Target, a PhoU domain-containing protein from Nitrososphaerota: MAHVAKPLDNTLEAFQNIEDAISDIRSQKNVMTNPAMISDYDKILAYLEKASDDLINAIVIFRRHEGSL

Starting antibody Fv: VH: QVQLQESGPGLVKPSETLSLTCAVSGYSISSGYLWGWIRQPPGKGLEWIGSIYKSGRTSYNPSLKSRVTISVDTSKNQFSLKLSSVTAADTAVYYCAGDNELRLDFDNWGQGTLVTVSS VL: QSVLTQPPSVSAAPGQKVTISCSGSSSNIGDYYVSWYQQLPGTAPKRLIYDDSYRASGIPDRFSGSKSGTSATLGITGLQTGDEADYYCGTTQSGSGIVFGGGTKLEIK

Modelled complex:
């Protein structure tokens, strides 16, 4: 039970950590005035949002097997 | 025990903005994954309006996307819906709901609030 | 019109069994988990089934869910008058977000 469920729990935690990073970056961006820095932050957000979506897909796959644990 | 409660005006004039707030109690919004708005016109089925992650990232129903803004205020433990340029077709019971396990479904629902769009 | 098709109504007598279907496509039910919700008259929806076949906490085992290909099914056995409600399937539609079926009214005769 606990051994097989640990990768799912770690992946859920990774999702939460990426969502926290996105939140922090958006907060910093909201007070920025330098256009070059704003542009770089938009690029970082794009990568992190893609990673968040990919983690959701991985979690969906993990959950296909949750009932056999 | 987690509770969600919708609040806002029950009557909105055509062309104005419908504005609702969902207060979350017994649970931090930051501990959940996805927070959503669903509506149900009288006598009809459920329609997902959109959802928001704690990060402020949003996903909207494509048929409503041009008129919808969902926001989250973690310090107040609330999330909100704004739907602009309303018509009588927007008359519905509006529900807020939470996805607290990231299953892309809604495991907890508010009681709903009727919003009527009328002159 | 929902991309998930449910019969508008089903009916059965107390103690009987009923099934409620939800037909979709490879871009929703085929790739994503299905949940089922019960909406008693005048109340908010309540989740019955998640991940195709698992009962939500507190839901009696006479409620069951299954999926085959692009169709999902909610089963209810030992029907009681308190089961009279609207039932909705829900899932993800690729590229569009969350979708619900049109709903099925269960009548107990």
């Amino acid at each position: 039970m606990a051994h097989v469920a640990k990768p799912l729990d770690n992946t859920l935690e990774a999702f939460q950590n990426i969502e926290d990073a996105i939140s922090d970056i958006r907060s910093q961006k909201n007070v920025m005035t330098n256009p070059a820095m704003i542009s770089d932050y938009d690029k970082i957000l794009a990568y992190l949002e893609k990673a968040s979506d990919d983690l959701i897909n991985a979690i969906v796959i993990f959950r296909r097997h949750e009932g056999s644990l | 025990q987690v509770q969600l409660q919708e609040s806002g005006p029950g009557l909105v004039k055509p062309s104005e903005t419908l504005s609702l707030t969902c207060a979350v109690s017994g649970y931090s919004i930051s501990s959940g994954y996805l927070w959503g708005w669903i509506r149900q016109p009288p006598g009809k089925g459920l329609e997902w309006i959109g959802s928001i992650y704690k990060s402020g990232r949003t996903s909207y129903n494509p048929s409503l996307k041009s008129r919808v803004t969902i926001s989250v205020d973690t310090s107040k433990n609330q999330f909100s819906l704004k739907l602009s340029s309303v018509t009588a077709a927007d008359t519905a019971v509006y529900y807020c709901a939470g996805d607290n396990e990231l299953r892309l479904d809604f495991d907890n629902w508010g009681q709903g609030t009727l919003v009527t769009v009328s002159s | 019109q929902s991309v998930l098709t449910q019969p508008p109504s089903v009916s059965a007598a107390p103690g009987q069994k009923v099934t409620i279907s939800c037909s979709g496509s490879s871009s929703n039910i085929g790739d994503y988990y299905v949940s089922w919700y019960q909406q008693l008259p005048g109340t908010a929806p309540k989740r019955l089934i998640y991940d195709d076949s698992y009962r939500a906490s507190g839901i009696p085992d006479r409620f069951s869910g299954s999926k085959s290909g692009t169709s999902a099914t909610l089963g209810i056995t030992g029907l009681q008058t308190g089961d009279e409600a609207d039932y909705y399937c829900g899932t993800t539609q690729s590229g569009s977000g969350i979708v619900f079926g049109g709903g099925t009214k269960l009548e107990i005769k």

The site spans helical stretches L12 to R26 and E49 to R64, plus loop residues E66 to S68. Antibody residues carry H: (heavy) or L: (light) and are numbered sequentially along each chain; unprefixed residues are the target's. All structures and outcomes here are computed, not measured. The parent is the best design so far.

## Design 1

Problem: In CDR-H1, H:S31 grazes Q16. In CDR-H2, H:K54 hydrogen-bonds to Q16, packs against E19 and salt-bridges D20. Does H:S31G + H:K54D bind worse than the parent?

Solution: Yes, it is predicted to bind worse. No reliable pose emerges. Aspartate beside acidic E19 and D20 plausibly turns attraction into repulsion, though glycine may contribute.

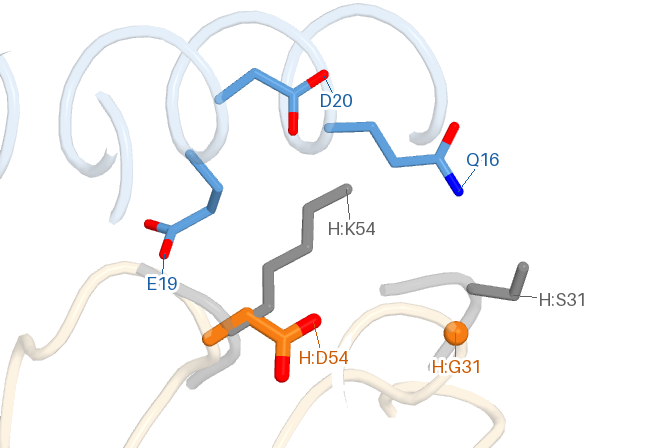
H:S31G + H:K54D near Q16, E19 and D20, with old side chains gray, new ones orange and target residues blue. Each close-up shows one of several predicted models, with close polar atoms joined by dashes; the description keeps to bonds found in a majority of the models.

## Design 2

Problem: H:E101 in CDR-H3 makes a backbone hydrogen bond to R63. L:Y33 in CDR-L1 packs against R63 and R64 and hydrogen-bonds to their backbone. What does H:E101P + L:Y33H do to predicted binding?

Solution: Decline. The complex is too uncertain to read. Proline may distort CDR-H3, or histidine may fit the arginines poorly.

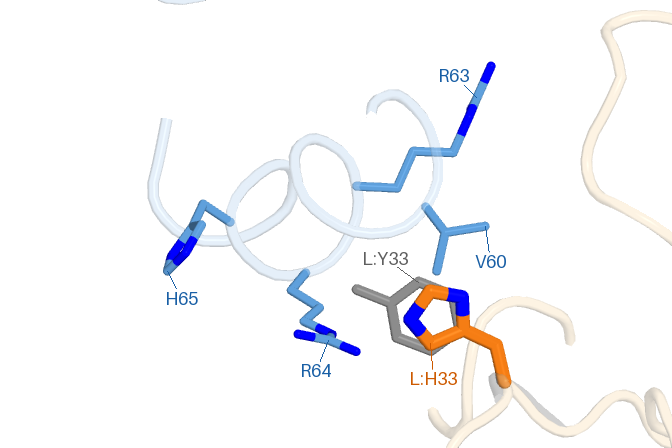
L:Y33H, laid onto the parent's pose, near V60, R63, R64 and H65.

## Design 3

Problem: H:S55 hydrogen-bonds to E19 and nestles against E19, I22 and S23. H:R103 salt-bridges E66 and lies against like-charged R63. Is H:S55Q + H:R103V better, worse or the same?

Solution: Worse, by prediction, with no dependable pose. Glutamine may crowd serine's niche, and valine cannot pair with E66.

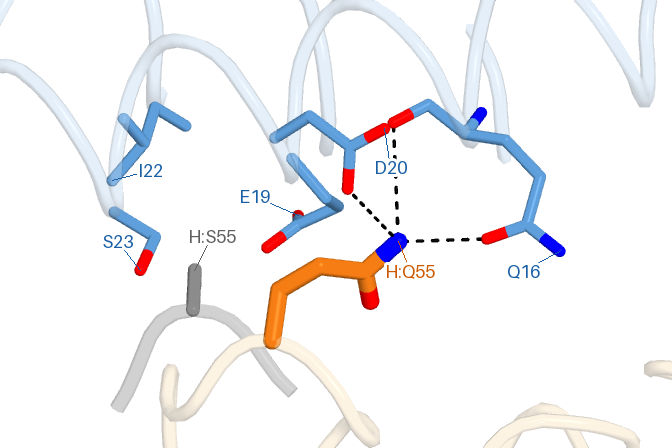
H:S55Q near Q16, E19, D20, I22 and S23.

## Design 4

Problem: H:R57 in CDR-H2 salt-bridges E19 and D53, hydrogen-bonds to S52 and packs against E49. H:R103 pairs with E66. Rate H:R57K + H:R103L: helps, hurts or neutral?

Solution: It hurts predicted binding and leaves the pose unresolved. Lysine preserves charge while leucine removes it, so losing the E66 pairing is a plausible, unisolated cause.

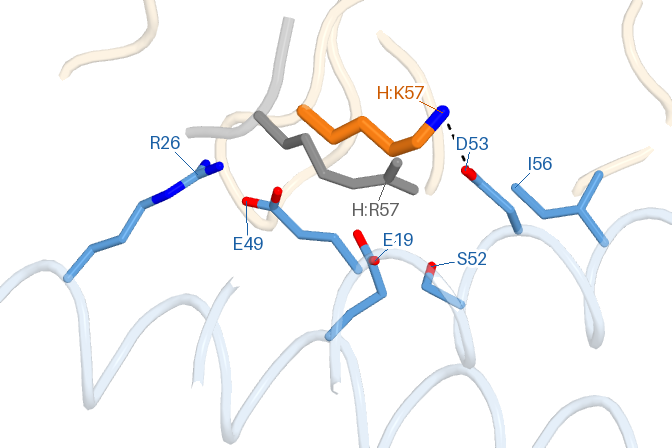
H:R57K near E19, R26, E49, S52, D53 and I56.

## Design 5

Problem: H:S30 only brushes Q16, while H:R57 bridges E19 and D53. How does H:S30T + H:R57P change affinity?

Solution: Predicted affinity falls, and placement is uncertain. Proline removes the positive charge and constrains the loop, making it a likelier cause than threonine.

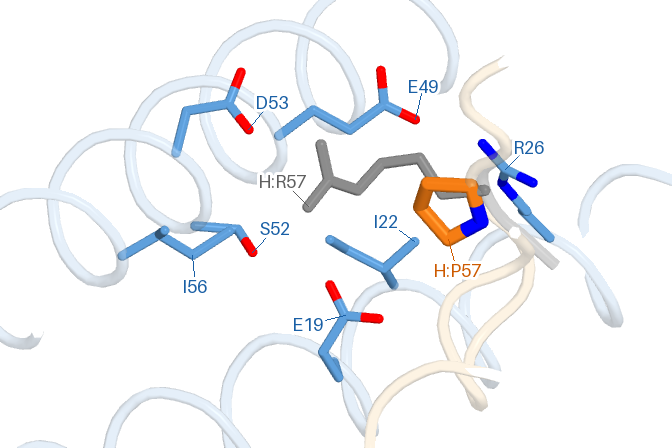
H:R57P, laid onto the parent's pose, near E19, I22, R26, E49, S52, D53 and I56.

## Design 6

Problem: H:Y33 in CDR-H1 rests on L12, F15 and Q16, and H:R103 pairs with E66. Is H:Y33R + H:R103D a weaker binder than the parent?

Solution: Yes, it is modelled as weaker, without a convincing pose. Either mutation could be responsible: arginine brings charge to a greasy patch, and aspartate could repel E66.

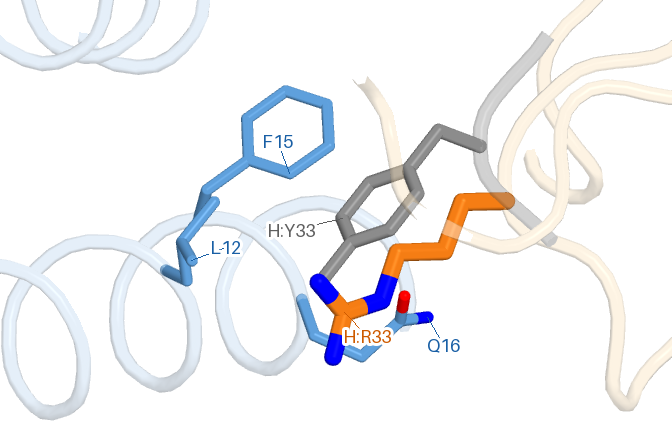
H:Y33R near L12, F15 and Q16.

## Design 7

Problem: H:Y53 in CDR-H2 packs against F15, E19 and I56. L:D31 in CDR-L1 skims R64. What verdict describes the predicted effect of H:Y53F + L:D31E?

Solution: Improvement. Both new residues keep the old contacts, so these do not explain the gain. Shedding a hydroxyl may suit the nonpolar F15 and I56. This design becomes the parent.

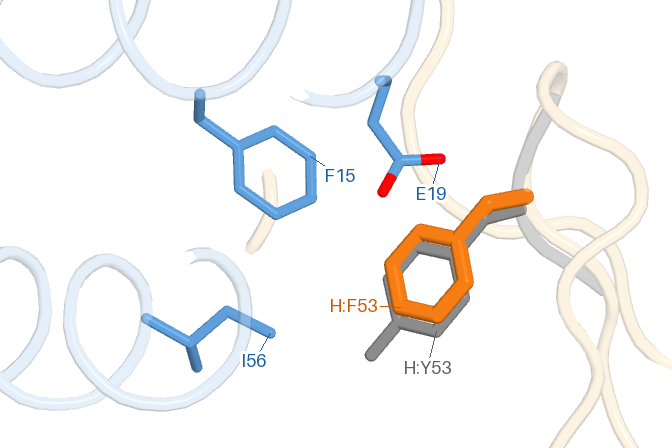
H:Y53F near F15, E19 and I56.

## Design 8

Problem: H:K54 engages Q16, E19 and D20, while L:Y33 lies against R63 and R64. Does H:K54R + L:Y33A bind better, worse or the same?

Solution: Worse, in the model. Arginine keeps the Q16 and D20 bonds but loses E19 packing, and alanine hardly reaches R64. H:G32 loses its backbone bond to Q16, and H:L102 trades L12 for I59. Thinner packing at either mutated position may be the cost.

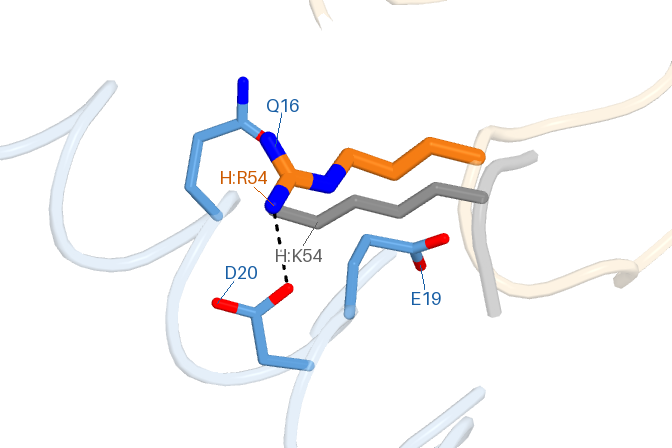
H:K54R near Q16, E19 and D20.

## Design 9

Problem: H:F53 covers F15, E19 and I56, and H:L104 in CDR-H3 also packs against I56. Does H:F53L + H:L104I help, hurt or do neither?

Solution: It is predicted to hurt. H:L53 retains only E19, and H:I104 scarcely meets I56. Although H:S55 gains a backbone bond to E19 and H:L102 reaches I59, the hydrophobic patch seems less well covered.

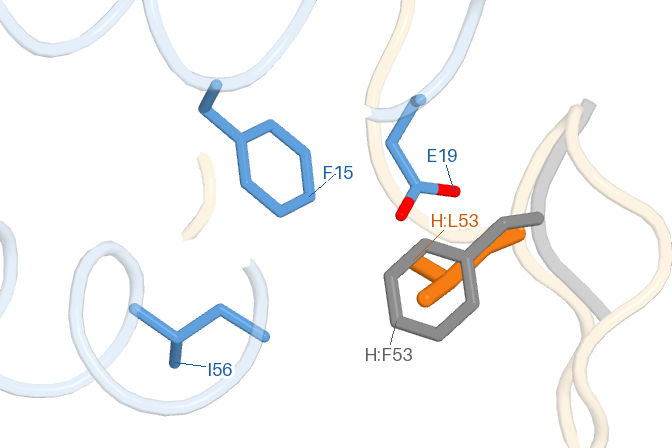
H:F53L near F15, E19 and I56.

## Design 10

Problem: H:Y33 covers L12, F15 and Q16. H:S55 sits against I22 and S23, bonding to E19 and, through backbone, R26. What happens to affinity with H:Y33N + H:S55K?

Solution: Predicted affinity drops sharply, and no credible pose remains. Asparagine gives up the ring's broad surface, while lysine may be too long for serine's niche.

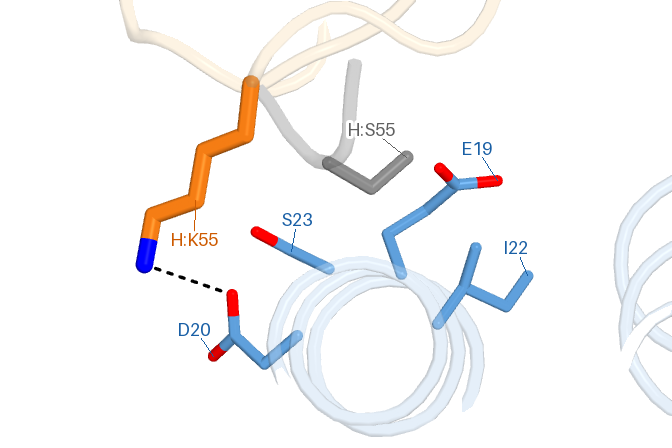
H:S55K near E19, D20, I22 and S23.

## Design 11

Problem: L:Y33 packs against R63 and R64 and bonds to their backbone. L:S94 in CDR-L3 has no lasting target contact. Does L:Y33L + L:S94P bind worse than the parent?

Solution: No, it is predicted to bind better. Leucine packs against R63, and L:E31 gains a backbone hydrogen bond to R64, so tyrosine's hydroxyl appears dispensable. Proline stays off the target but might stiffen its loop. Both mutations carry forward.

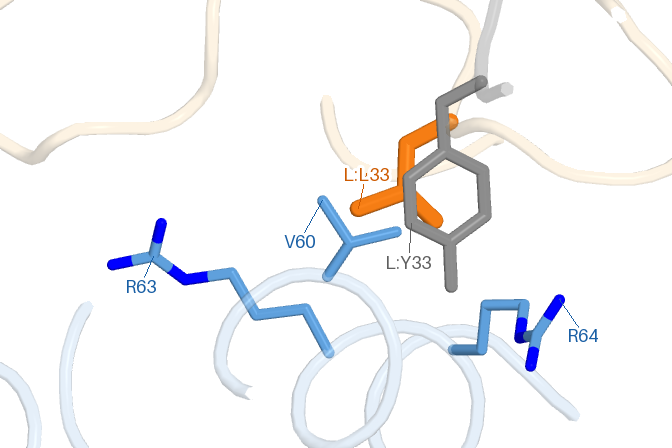
L:Y33L near V60, R63 and R64.

## Design 12

Problem: In CDR-L2, L:D51 touches R63 and sits near like-charged E66, while L:A56 makes no steady contact. What is the predicted consequence of L:D51S + L:A56P?

Solution: Improvement. Serine hydrogen-bonds to E66, plausibly replacing repulsion with attraction. Proline stays clear of the target, though it may contribute indirectly. H:L102 gains I59 packing and loses a backbone bond to R63. This is the new parent.

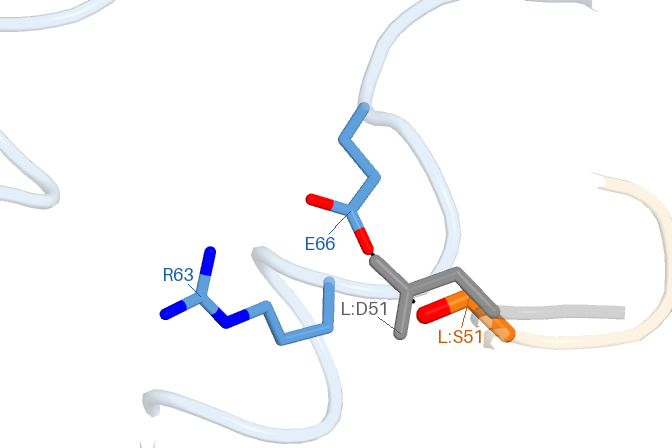
L:D51S near R63 and E66.

## Design 13

Problem: H:G56 in CDR-H2 makes a backbone hydrogen bond to R26, and H:L104 rests on I56. Is H:G56P + H:L104Y better, worse or the same?

Solution: Computed binding is worse. Proline keeps the bond and packs against R26, tyrosine still meets I56, and H:S31 gains a backbone bond to Q16. However, H:F53 loses E19 and H:R57 loses E49, suggesting that rigidity or bulk displaces CDR-H2.

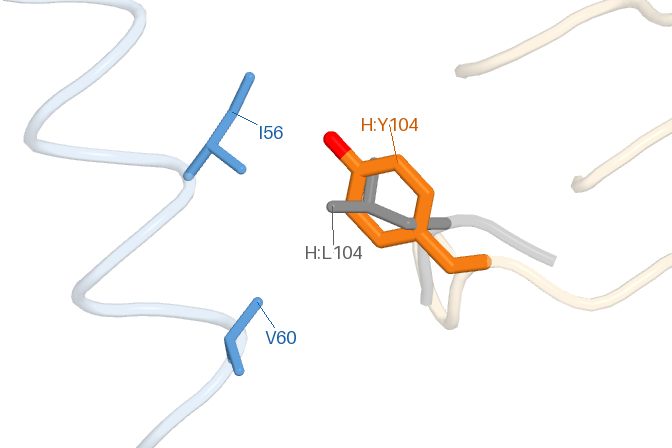
H:L104Y near I56 and V60.

## Design 14

Problem: H:L102 in CDR-H3 packs among L12, F15, I56 and I59, with H:L104 also on I56. Rate H:L102K + H:L104S: helpful, harmful or neutral?

Solution: Very harmful to predicted binding, with no trustworthy pose. A charge and a small polar group probably make poor partners for this hydrophobic patch.

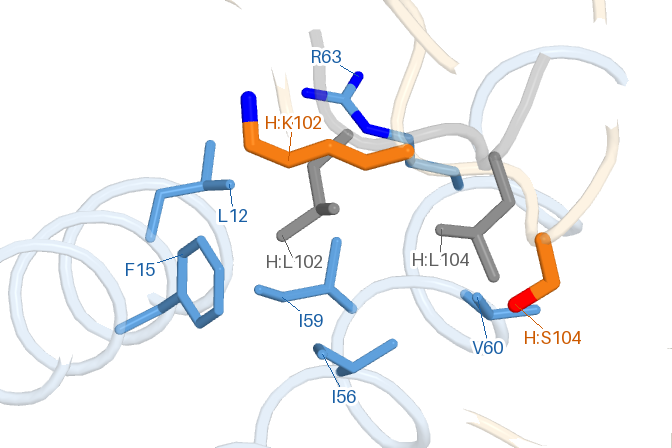
H:L102K + H:L104S near L12, F15, I56, I59, V60 and R63.

## Design 15

Problem: H:R57 engages E19, E49, S52 and D53. L:Y54 in CDR-L2 packs against G67 and hydrogen-bonds to its backbone. How does H:R57Y + L:Y54N affect affinity?

Solution: It greatly lowers predicted affinity. Tyrosine merely grazes R26, and asparagine only brushes E66 and G67. Leaving the acidic cluster without its positive partner is a likely cause, though both positions lose contact.

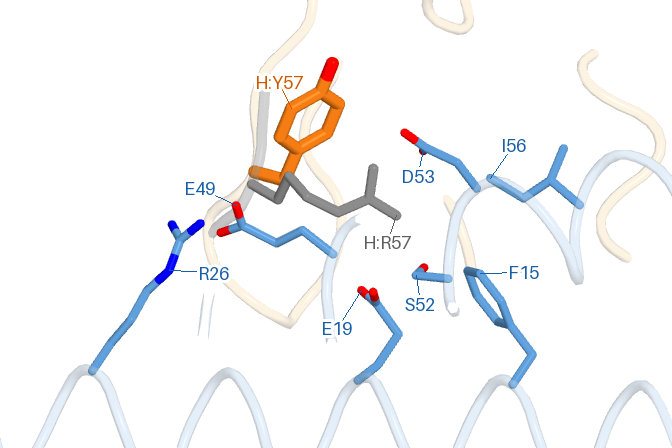
H:R57Y near F15, E19, R26, E49, S52, D53 and I56.

## Design 16

Problem: H:R57 bridges E19 and D53, and L:Y54 holds G67. Is H:R57K + L:Y54I a weaker binder than the parent?

Solution: No, predicted binding is about the same. Lysine keeps only the D53 salt bridge, and isoleucine packs against E66 and G67. H:G56 loses its R26 bond and H:L104 its I56 packing. Retained charge and loop packing may suffice, which also points to H:R103L in design 4. The parent stays.

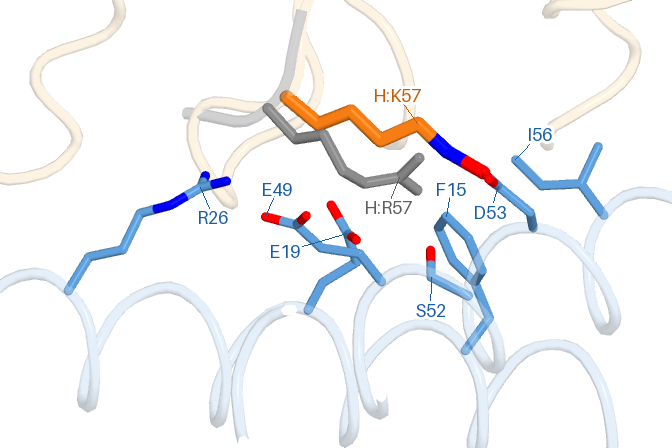
H:R57K near F15, E19, R26, E49, S52, D53 and I56.

## What the target wants

Design 12 is best overall, carrying H:Y53F + L:D31E + L:Y33L + L:S94P + L:D51S + L:A56P. It is predicted to bind far better than the start, with moderate confidence in the interface.

Final sequence: VH: QVQLQESGPGLVKPSETLSLTCAVSGYSISSGYLWGWIRQPPGKGLEWIGSIFKSGRTSYNPSLKSRVTISVDTSKNQFSLKLSSVTAADTAVYYCAGDNELRLDFDNWGQGTLVTVSS VL: QSVLTQPPSVSAAPGQKVTISCSGSSSNIGEYLVSWYQQLPGTAPKRLIYSDSYRPSGIPDRFSGSKSGTSATLGITGLQTGDEADYYCGTTQPGSGIVFGGGTKLEIK

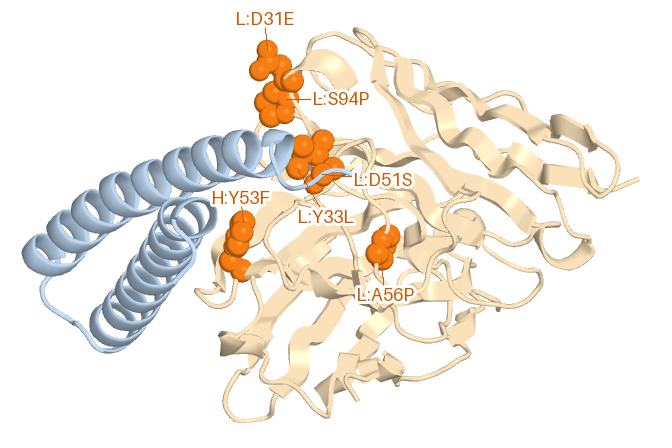
The final complex, with the target pale blue, the binder pale orange and side chains differing from the start as orange spheres.

Because mutations came in pairs, individual preferences remain inferences. The predictions favor hydrophobic cover for L12, F15, I56 and I59: aromatic rings at H:33 and H:53, and leucines at H:102 and H:104. They favor positive side chains at H:54 and H:57, facing E19, D20 and D53, with small H:S55 and H:G56 between them. Around R63 to G67, they favor leucine at L:33, glutamate at L:31, a sizable side chain at L:54, and H:R103 and neutral L:S51 facing E66.

They disfavor acids facing D20 or E66, polar replacements over the hydrophobic patch, long side chains at H:55, and loss of positive charge at H:57 or H:103. Prolines accompany gains away from the target, but losses at contacting positions in CDR-H2 and CDR-H3.